# Fitting a minibinder to ribosome hibernation promoting factor

A phenylalanine on a loop, flanked by a glycine and an aspartate, marks the binding site on our target, ribosome hibernation promoting factor from Bacteroidota. Facing it is a helical minibinder of 94 residues.

Target sequence: MEIRIQSIGFDATEKLKAHIEKKVNKLSRVSEDIHTVDVYLKVVKPETAQNKEAEIKLQIPNAELFASKVTDTFEESVDLSVEALEKQIIKNKEKLRSR

Starting binder: SNFKYSDLSSSDQKEVDSIVSKINKRFGNMKREFLIQQADSSLIAVEKKGISKKKVAKLYKTFLKEAVGNPSDKEASIFLSYLMRIANIHKKAQ

Backbone model:
Amino acid sequence: MEIRIQSIGFDATEKLKAHIEKKVNKLSRVSEDIHTVDVYLKVVKPETAQNKEAEIKLQIPNAELFASKVTDTFEESVDLSVEALEKQIIKNKEKLRSR
Amino acid sequence: SNFKYSDLSSSDQKEVDSIVSKINKRFGNMKREFLIQQADSSLIAVEKKGISKKKVAKLYKTFLKEAVGNPSDKEASIFLSYLMRIANIHKKAQ
Repeated sequence: MEIRIQSIGFDATEKLKAHIEKKVNKLSRVSEDIHTVDVYLKVVKPETAQNKEAEIKLQIPNAELFASKVTDTFEESVDLSVEALEKQIIKNKEKLRSR
Repeated sequence: SNFKYSDLSSSDQKEVDSIVSKINKRFGNMKREFLIQQADSSLIAVEKKGISKKKVAKLYKTFLKEAVGNPSDKEASIFLSYLMRIANIHKKAQ
């Protein structure tokens, strides 16, 4: 599994990158087949609170899974996006097994 | 939202570049186009929406924590003052 982190227009701290890697690595618990994980950190609607977007794309065999969450911090947005992806992975596996 | 660096005079471009350099020396690597976007947002927040500079600086303190490390309230206020200088160059150019 390869993790690629891009912060759009700024450099993220090592602490934030480590948090992202830790959270994304938990996806291995629900899928052995993750090839790449792309994480995009963006400030959206800069004049408002709740403007830290974490967009996460997973490459698995024959599919791409996607989640995006926007909160007050990149840490929380990553946490919620990973949680959403865990649910999608589980649903995808259940669909394949019921065939 | 239509602030373009290429639309500025040469002297205004140099002034923006100087401010971006000061930000990057003090706060860490941030791209000019990102800082211009933040500058426009800060001007809208303060002048159009009536949000206090103290409140806007607090929003940037949260960002700076994750982008460059643990800033003080004073550092967040200095960051905002740089953004407001950039935004005022654009405002005067119109």

All structures and binding outcomes here are computed, and none has been measured. Each variant is made from and compared with the parent sequence, meaning the best design so far. Changes are always in the binder, and target residues are marked as such.

## Variant 1

Q: Phe34, in helix 2, rests against target Gly9, Phe10 and Val43, while the loop residue Met30 only grazes the first two. What does Met30Val + Phe34Leu do?

A: It ranks far lower, and the model cannot place the binder with confidence. Leucine may fill the space less well than a ring, though either change could be responsible.

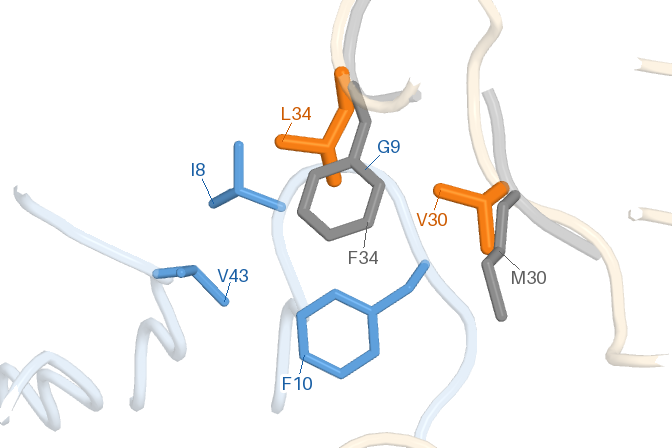
Met30Val + Phe34Leu on the parent's pose near target Ile8, Gly9, Phe10 and Val43, with old side chains gray, new ones orange and target residues blue. Each close-up shows one of several predicted models, with close polar atoms joined by dashes; the description keeps to bonds found in a majority of the models.

## Variant 2

Q: Glu66, in helix 3, hydrogen-bonds to target Thr13 through its own backbone. It also lies against target Thr73 and Phe74 and bonds to the backbone of target Phe74 and Glu75. How does Phe34Leu + Glu66Leu fare?

A: The pair is far inferior by the score, with no reliable binding geometry. A leucine side chain cannot accept hydrogen bonds as glutamate does, but the repeated Phe34Leu might also account for the loss.

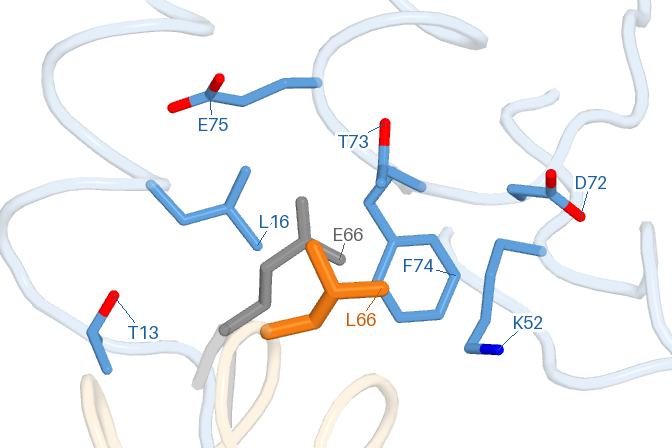
Glu66Leu on the parent's pose, near target Thr13, Thr73, Phe74 and Glu75.

## Variant 3

Q: The loop residue Asn29 hydrogen-bonds to target Asp11, and Ser41 in helix 2 bonds to the backbone of target Pro46 and Glu47. What follows from Asn29Arg + Ser41Arg?

A: Binding is less likely, by the model, and the complex is uncertain. Although both arginines have acidic neighbours, they may be too long to replace short polar side chains.

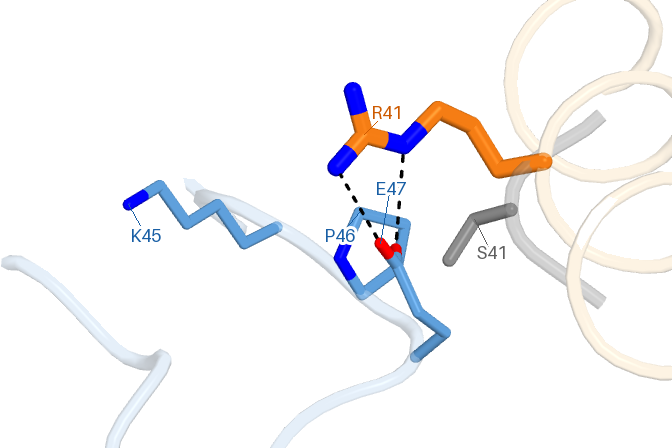
Ser41Arg beside target Lys45, Pro46 and Glu47.

## Variant 4

Q: Lys31, in the same loop as Asn29, pairs backbone to backbone with target Gly9. Glu66 sits near the like charge of target Glu75. Where does Lys31Arg + Glu66Lys rank?

A: Far lower, with no dependable placement. If position 66 is the cause, accepting hydrogen bonds from the target's backbone probably matters more than complementing a nearby charge.

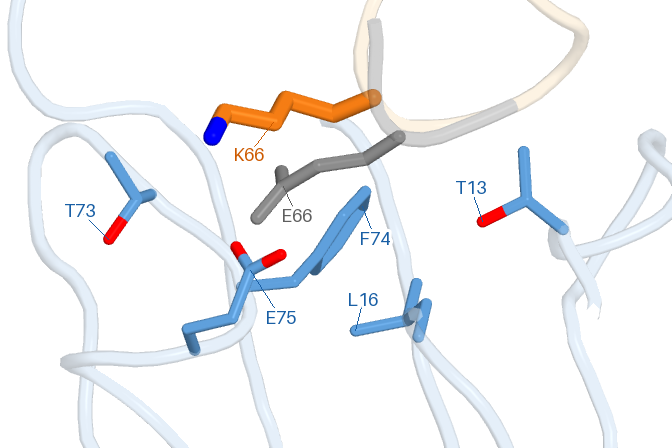
Glu66Lys with target Thr13, Thr73, Phe74 and Glu75.

## Variant 5

Q: In helix 3, Leu59 touches target Ala49, and Phe63 nestles among target Phe10, Val43 and Lys52. What comes of Leu59Met + Phe63Glu?

A: It is expected to hurt greatly, and no trustworthy complex emerges. Burying a carboxylate in a greasy patch probably costs more than the target's lysine can repay, although the methionine may contribute.

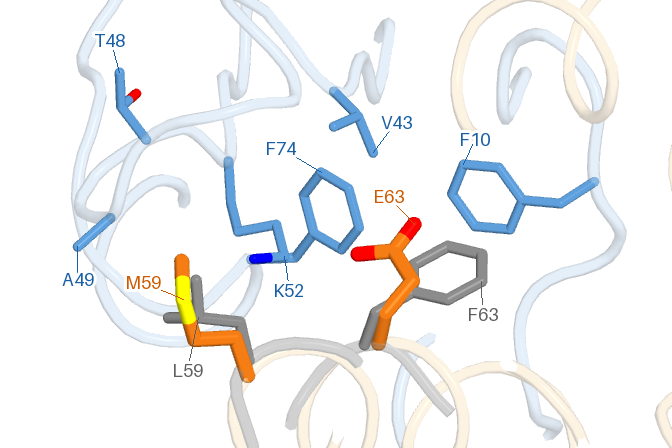
Leu59Met + Phe63Glu on the parent's pose, near target Phe10, Val43, Ala49 and Lys52.

## Variant 6

Q: Ala67, in helix 3, sets its methyl group against target Phe10, while Ser41 meets target Pro46 and Glu47. How does Ser41Glu + Ala67Val compare?

A: It is inferior by the score, and its contacts cannot be read with confidence. Repulsion between the new glutamate and target Glu47 is one possible cause.

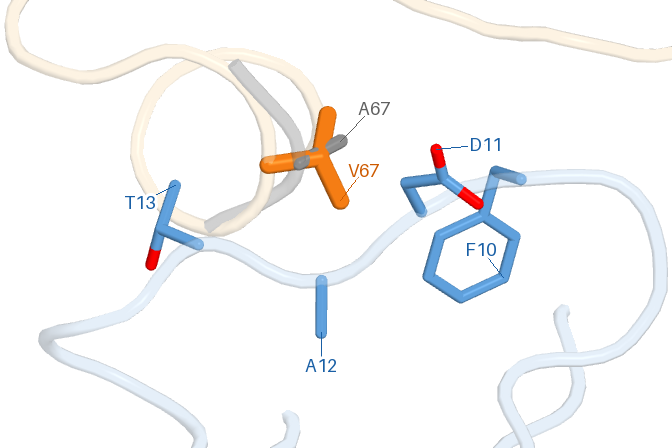
Ala67Val beside target Phe10, Asp11, Ala12 and Thr13.

## Variant 7

Q: Val68, next along helix 3, brushes target Thr13. What happens with Ala67Val + Val68Ile?

A: The rank hardly moves, so the parent sequence stays. Val67 keeps the contact with target Phe10, and Ile68 remains peripheral. Elsewhere, binder Ala45 settles against target Glu47, and binder Phe63 against target Phe74. Valine can apparently fit at position 67, which casts suspicion on Ser41Glu in the previous variant.

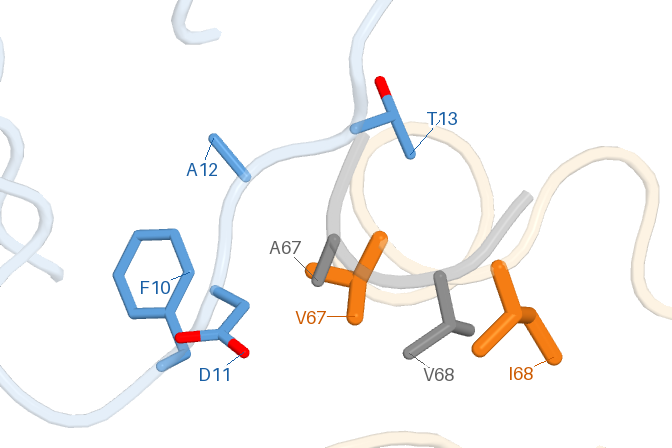
Ala67Val + Val68Ile along the target loop from Phe10 to Thr13.

## Variant 8

Q: Gln37, in helix 2, skims target Pro46, much as Val68 skims target Thr13. What is the effect of Gln37Glu + Val68Ile?

A: It is about level by the score and is not kept. Glu37 finds no lasting partner, and Ile68 lightly touches target Phe10, Asp11 and Thr13. Binder Glu66 gains contact with target Leu16 but loses its backbone pairing with target Thr13. Both changed positions seem to lie at the rim of the interface.

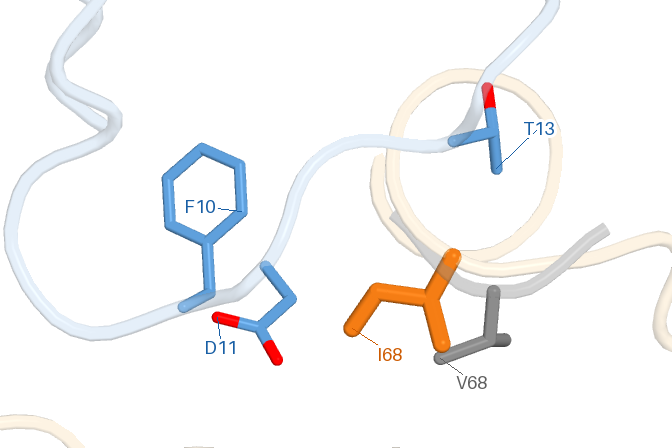
Val68Ile near target Phe10, Asp11 and Thr13.

## Variant 9

Q: Lys31 pairs with target Gly9, and Ser41 bonds to the backbone of target Pro46 and Glu47. What does the model make of Lys31Gln + Ser41His?

A: It finds binding about as likely as before, and the parent sequence stands. Gln31 preserves the pairing, presumably because that uses only backbone atoms. His41 leans on target Pro46 and hydrogen-bonds to target Glu47. Binder Asn29, Met30 and Ala45 gain packing, perhaps offset by the lost backbone pairing between binder Glu66 and target Thr13.

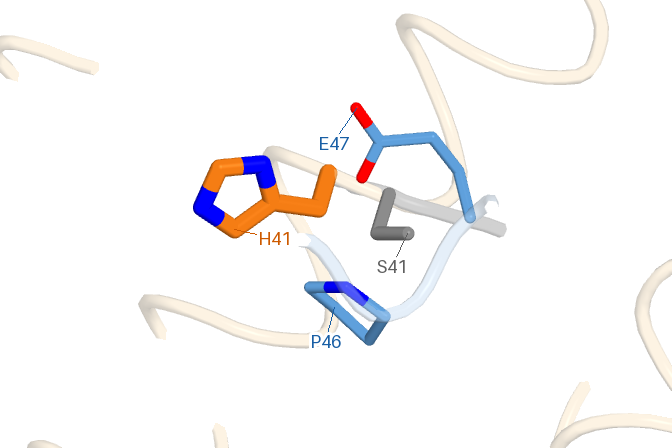
Ser41His with target Pro46 and Glu47.

## Variant 10

Q: Glu66 reaches the backbone of target Phe74 and Glu75, and Ala67 abuts target Phe10. How does Glu66Arg + Ala67His turn out?

A: Its rank falls steeply, and the model settles on no convincing arrangement. Arginine lacks glutamate's hydrogen-bond acceptors and histidine may crowd the target's ring, so either could be at fault.

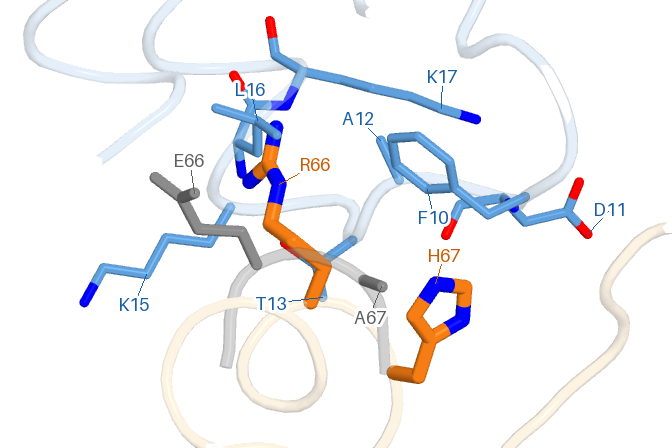
Glu66Arg + Ala67His on the parent's pose, near target Phe10, Thr13 and Leu16.

## Variant 11

Q: Ala45, in helix 2, just reaches target Glu47, while Phe63 lies among target Phe10, Val43 and Lys52. What should we expect from Ala45Lys + Phe63Tyr?

A: This variant is much less likely to bind, by the model, and its position is unresolved. Tyrosine adds only a hydroxyl, but a snug nonpolar patch may offer it neither room nor a partner. The lysine's share is unknown.

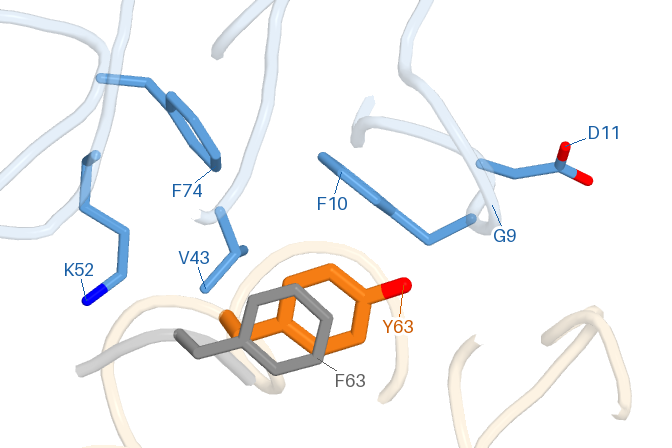
Phe63Tyr on the parent's pose, among target Phe10, Val43, Lys52 and Phe74.

## Variant 12

Q: Phe34 covers target Gly9, Phe10 and Val43, and Val68 sits at the edge by target Thr13. Where does Phe34Gln + Val68Arg land?

A: It ranks far below the parent sequence, without a credible complex. A polar amide is probably a poor substitute for the ring, though the arginine cannot be cleared.

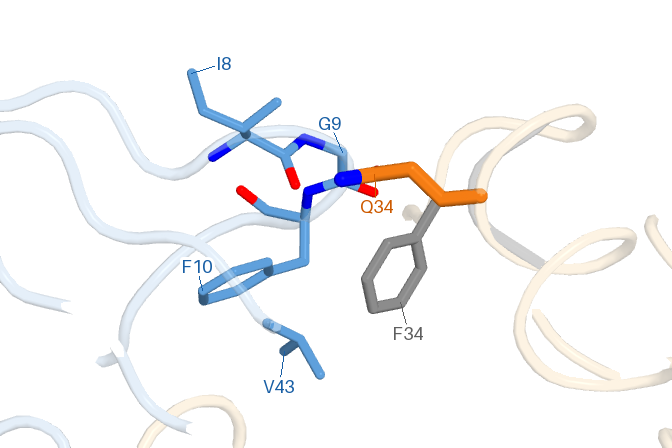
Phe34Gln on the parent's pose, facing target Ile8, Gly9, Phe10 and Val43.

## Variant 13

Q: Phe34Val + Ala45Val puts one valine over that same patch and another near target Glu47. What results?

A: Together they are expected to hurt badly, and the binding geometry is again unclear. Leucine, glutamine and valine at position 34 have all accompanied large losses. This suggests that the broad ring is needed, although none was tried alone.

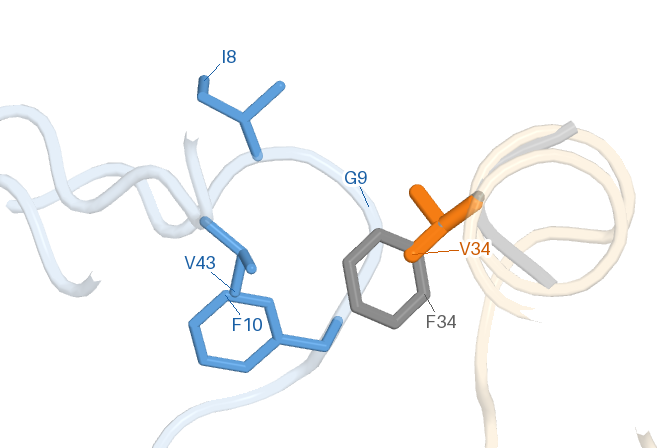
Phe34Val on the parent's pose, facing target Ile8, Gly9, Phe10 and Val43.

## Variant 14

Q: Met30 grazes target Gly9 and Phe10, while Glu66 spans target Thr13, Thr73, Phe74 and Glu75. How does Met30Arg + Glu66His perform?

A: By the score it is greatly inferior, and no firm placement is found. Like leucine, lysine and arginine, histidine probably cannot reproduce glutamate's bonds to the target's backbone. Met30Arg may add to the damage.

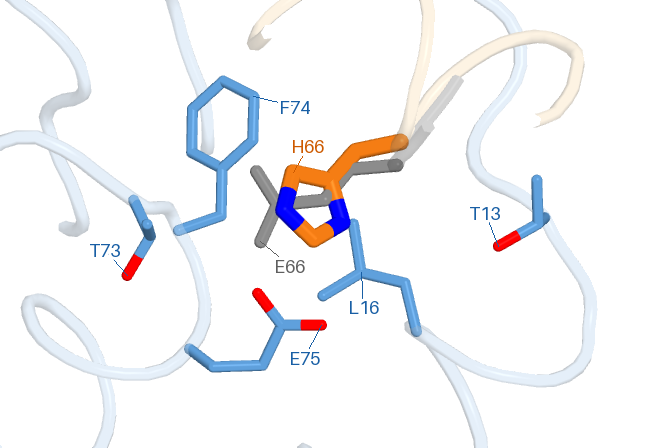
Glu66His with target Thr13, Thr73, Phe74 and Glu75.

## Variant 15

Q: Lys31 lies against target Gly9, whereas Pro71, in a loop after helix 3, has no consistent target contact. What does Lys31Glu + Pro71Val do?

A: It ranks far higher and becomes the parent sequence. Glu31 keeps the same backbone pairing and packing, and Val71 stays off the interface. Binder Asn29 loses a hydrogen bond to target Asp11, and binder Glu66 is no longer close to the charge of target Glu75. These contacts do not readily explain so large a gain. Altered charge balance or loop shape might, but neither change can be credited alone.

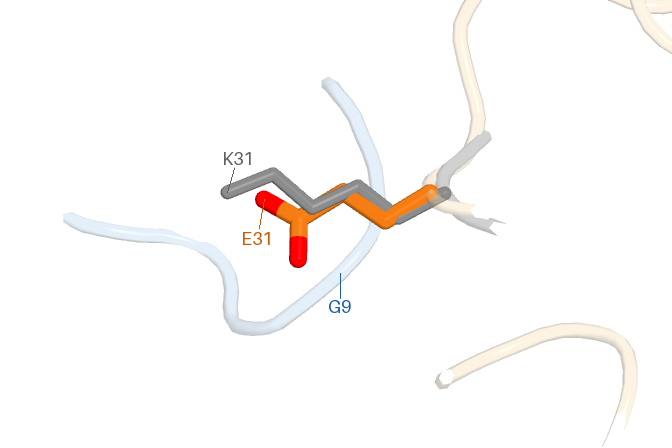
Lys31Glu beside target Gly9.

## Variant 16

Q: Neither binder Ser10, in helix 1, nor Ile44, in helix 2, makes lasting contact with the target. How does Ser10Lys + Ile44Leu compare with the new parent sequence?

A: It is superior by the score, and both changes are kept. Lys10 still has no target partner, and Leu44 only brushes target Pro46. The contacts explain little, so the benefit may arise within the binder's own helices.

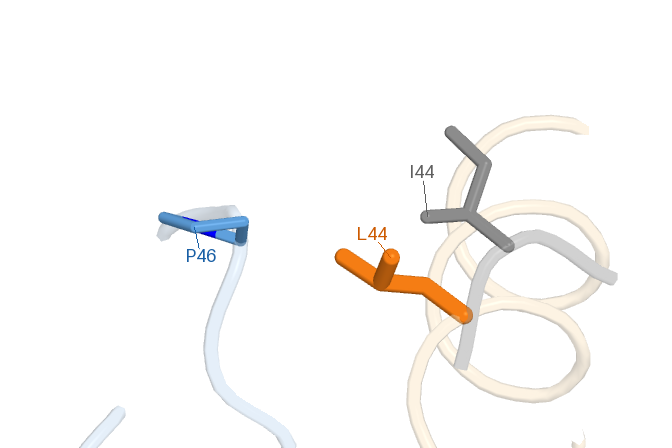
Ile44Leu near target Pro46.

## What this target wants

The best design is variant 16, which carries Ser10Lys + Lys31Glu + Ile44Leu + Pro71Val. It ranks far higher than the start, and its interface is predicted with confidence.

Final binder: SNFKYSDLSKSDQKEVDSIVSKINKRFGNMEREFLIQQADSSLLAVEKKGISKKKVAKLYKTFLKEAVGNVSDKEASIFLSYLMRIANIHKKAQ

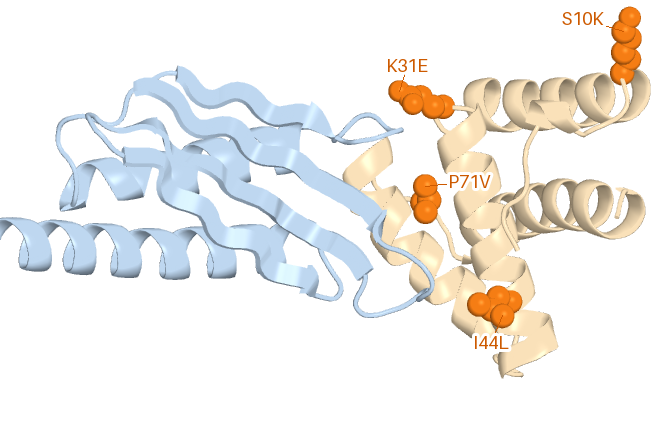
The final complex, with the target pale blue, the binder pale orange and side chains that differ from the start as orange spheres.

The predictions favor a nonpolar cradle around target Phe10. Phenylalanines at binder positions 34 and 63 cover that ring and target Val43, while a small residue at 67, alanine or valine, completes the cradle. Nearby, binder Leu59 rests on target Thr48 and Ala49.

Around this core, they favor glutamate at binder position 66, bonding to the backbone of target Phe74 and Glu75. Those residues begin a helix, where free amide groups suit a carboxylate. Binder position 31 pairs with target Gly9 through its backbone and accepts lysine, glutamine or the glutamate of the best design. Binder Lys49, never varied, forms a salt bridge with target Glu47.

Because every change came in a pair, the cautions are inferences. The predictions argue against smaller side chains at binder position 34, polar groups at 63, loss of the carboxylate at 66, and arginine or glutamate at 41. They favor keeping the aromatic core and backbone hydrogen bonds while varying the side chains around them.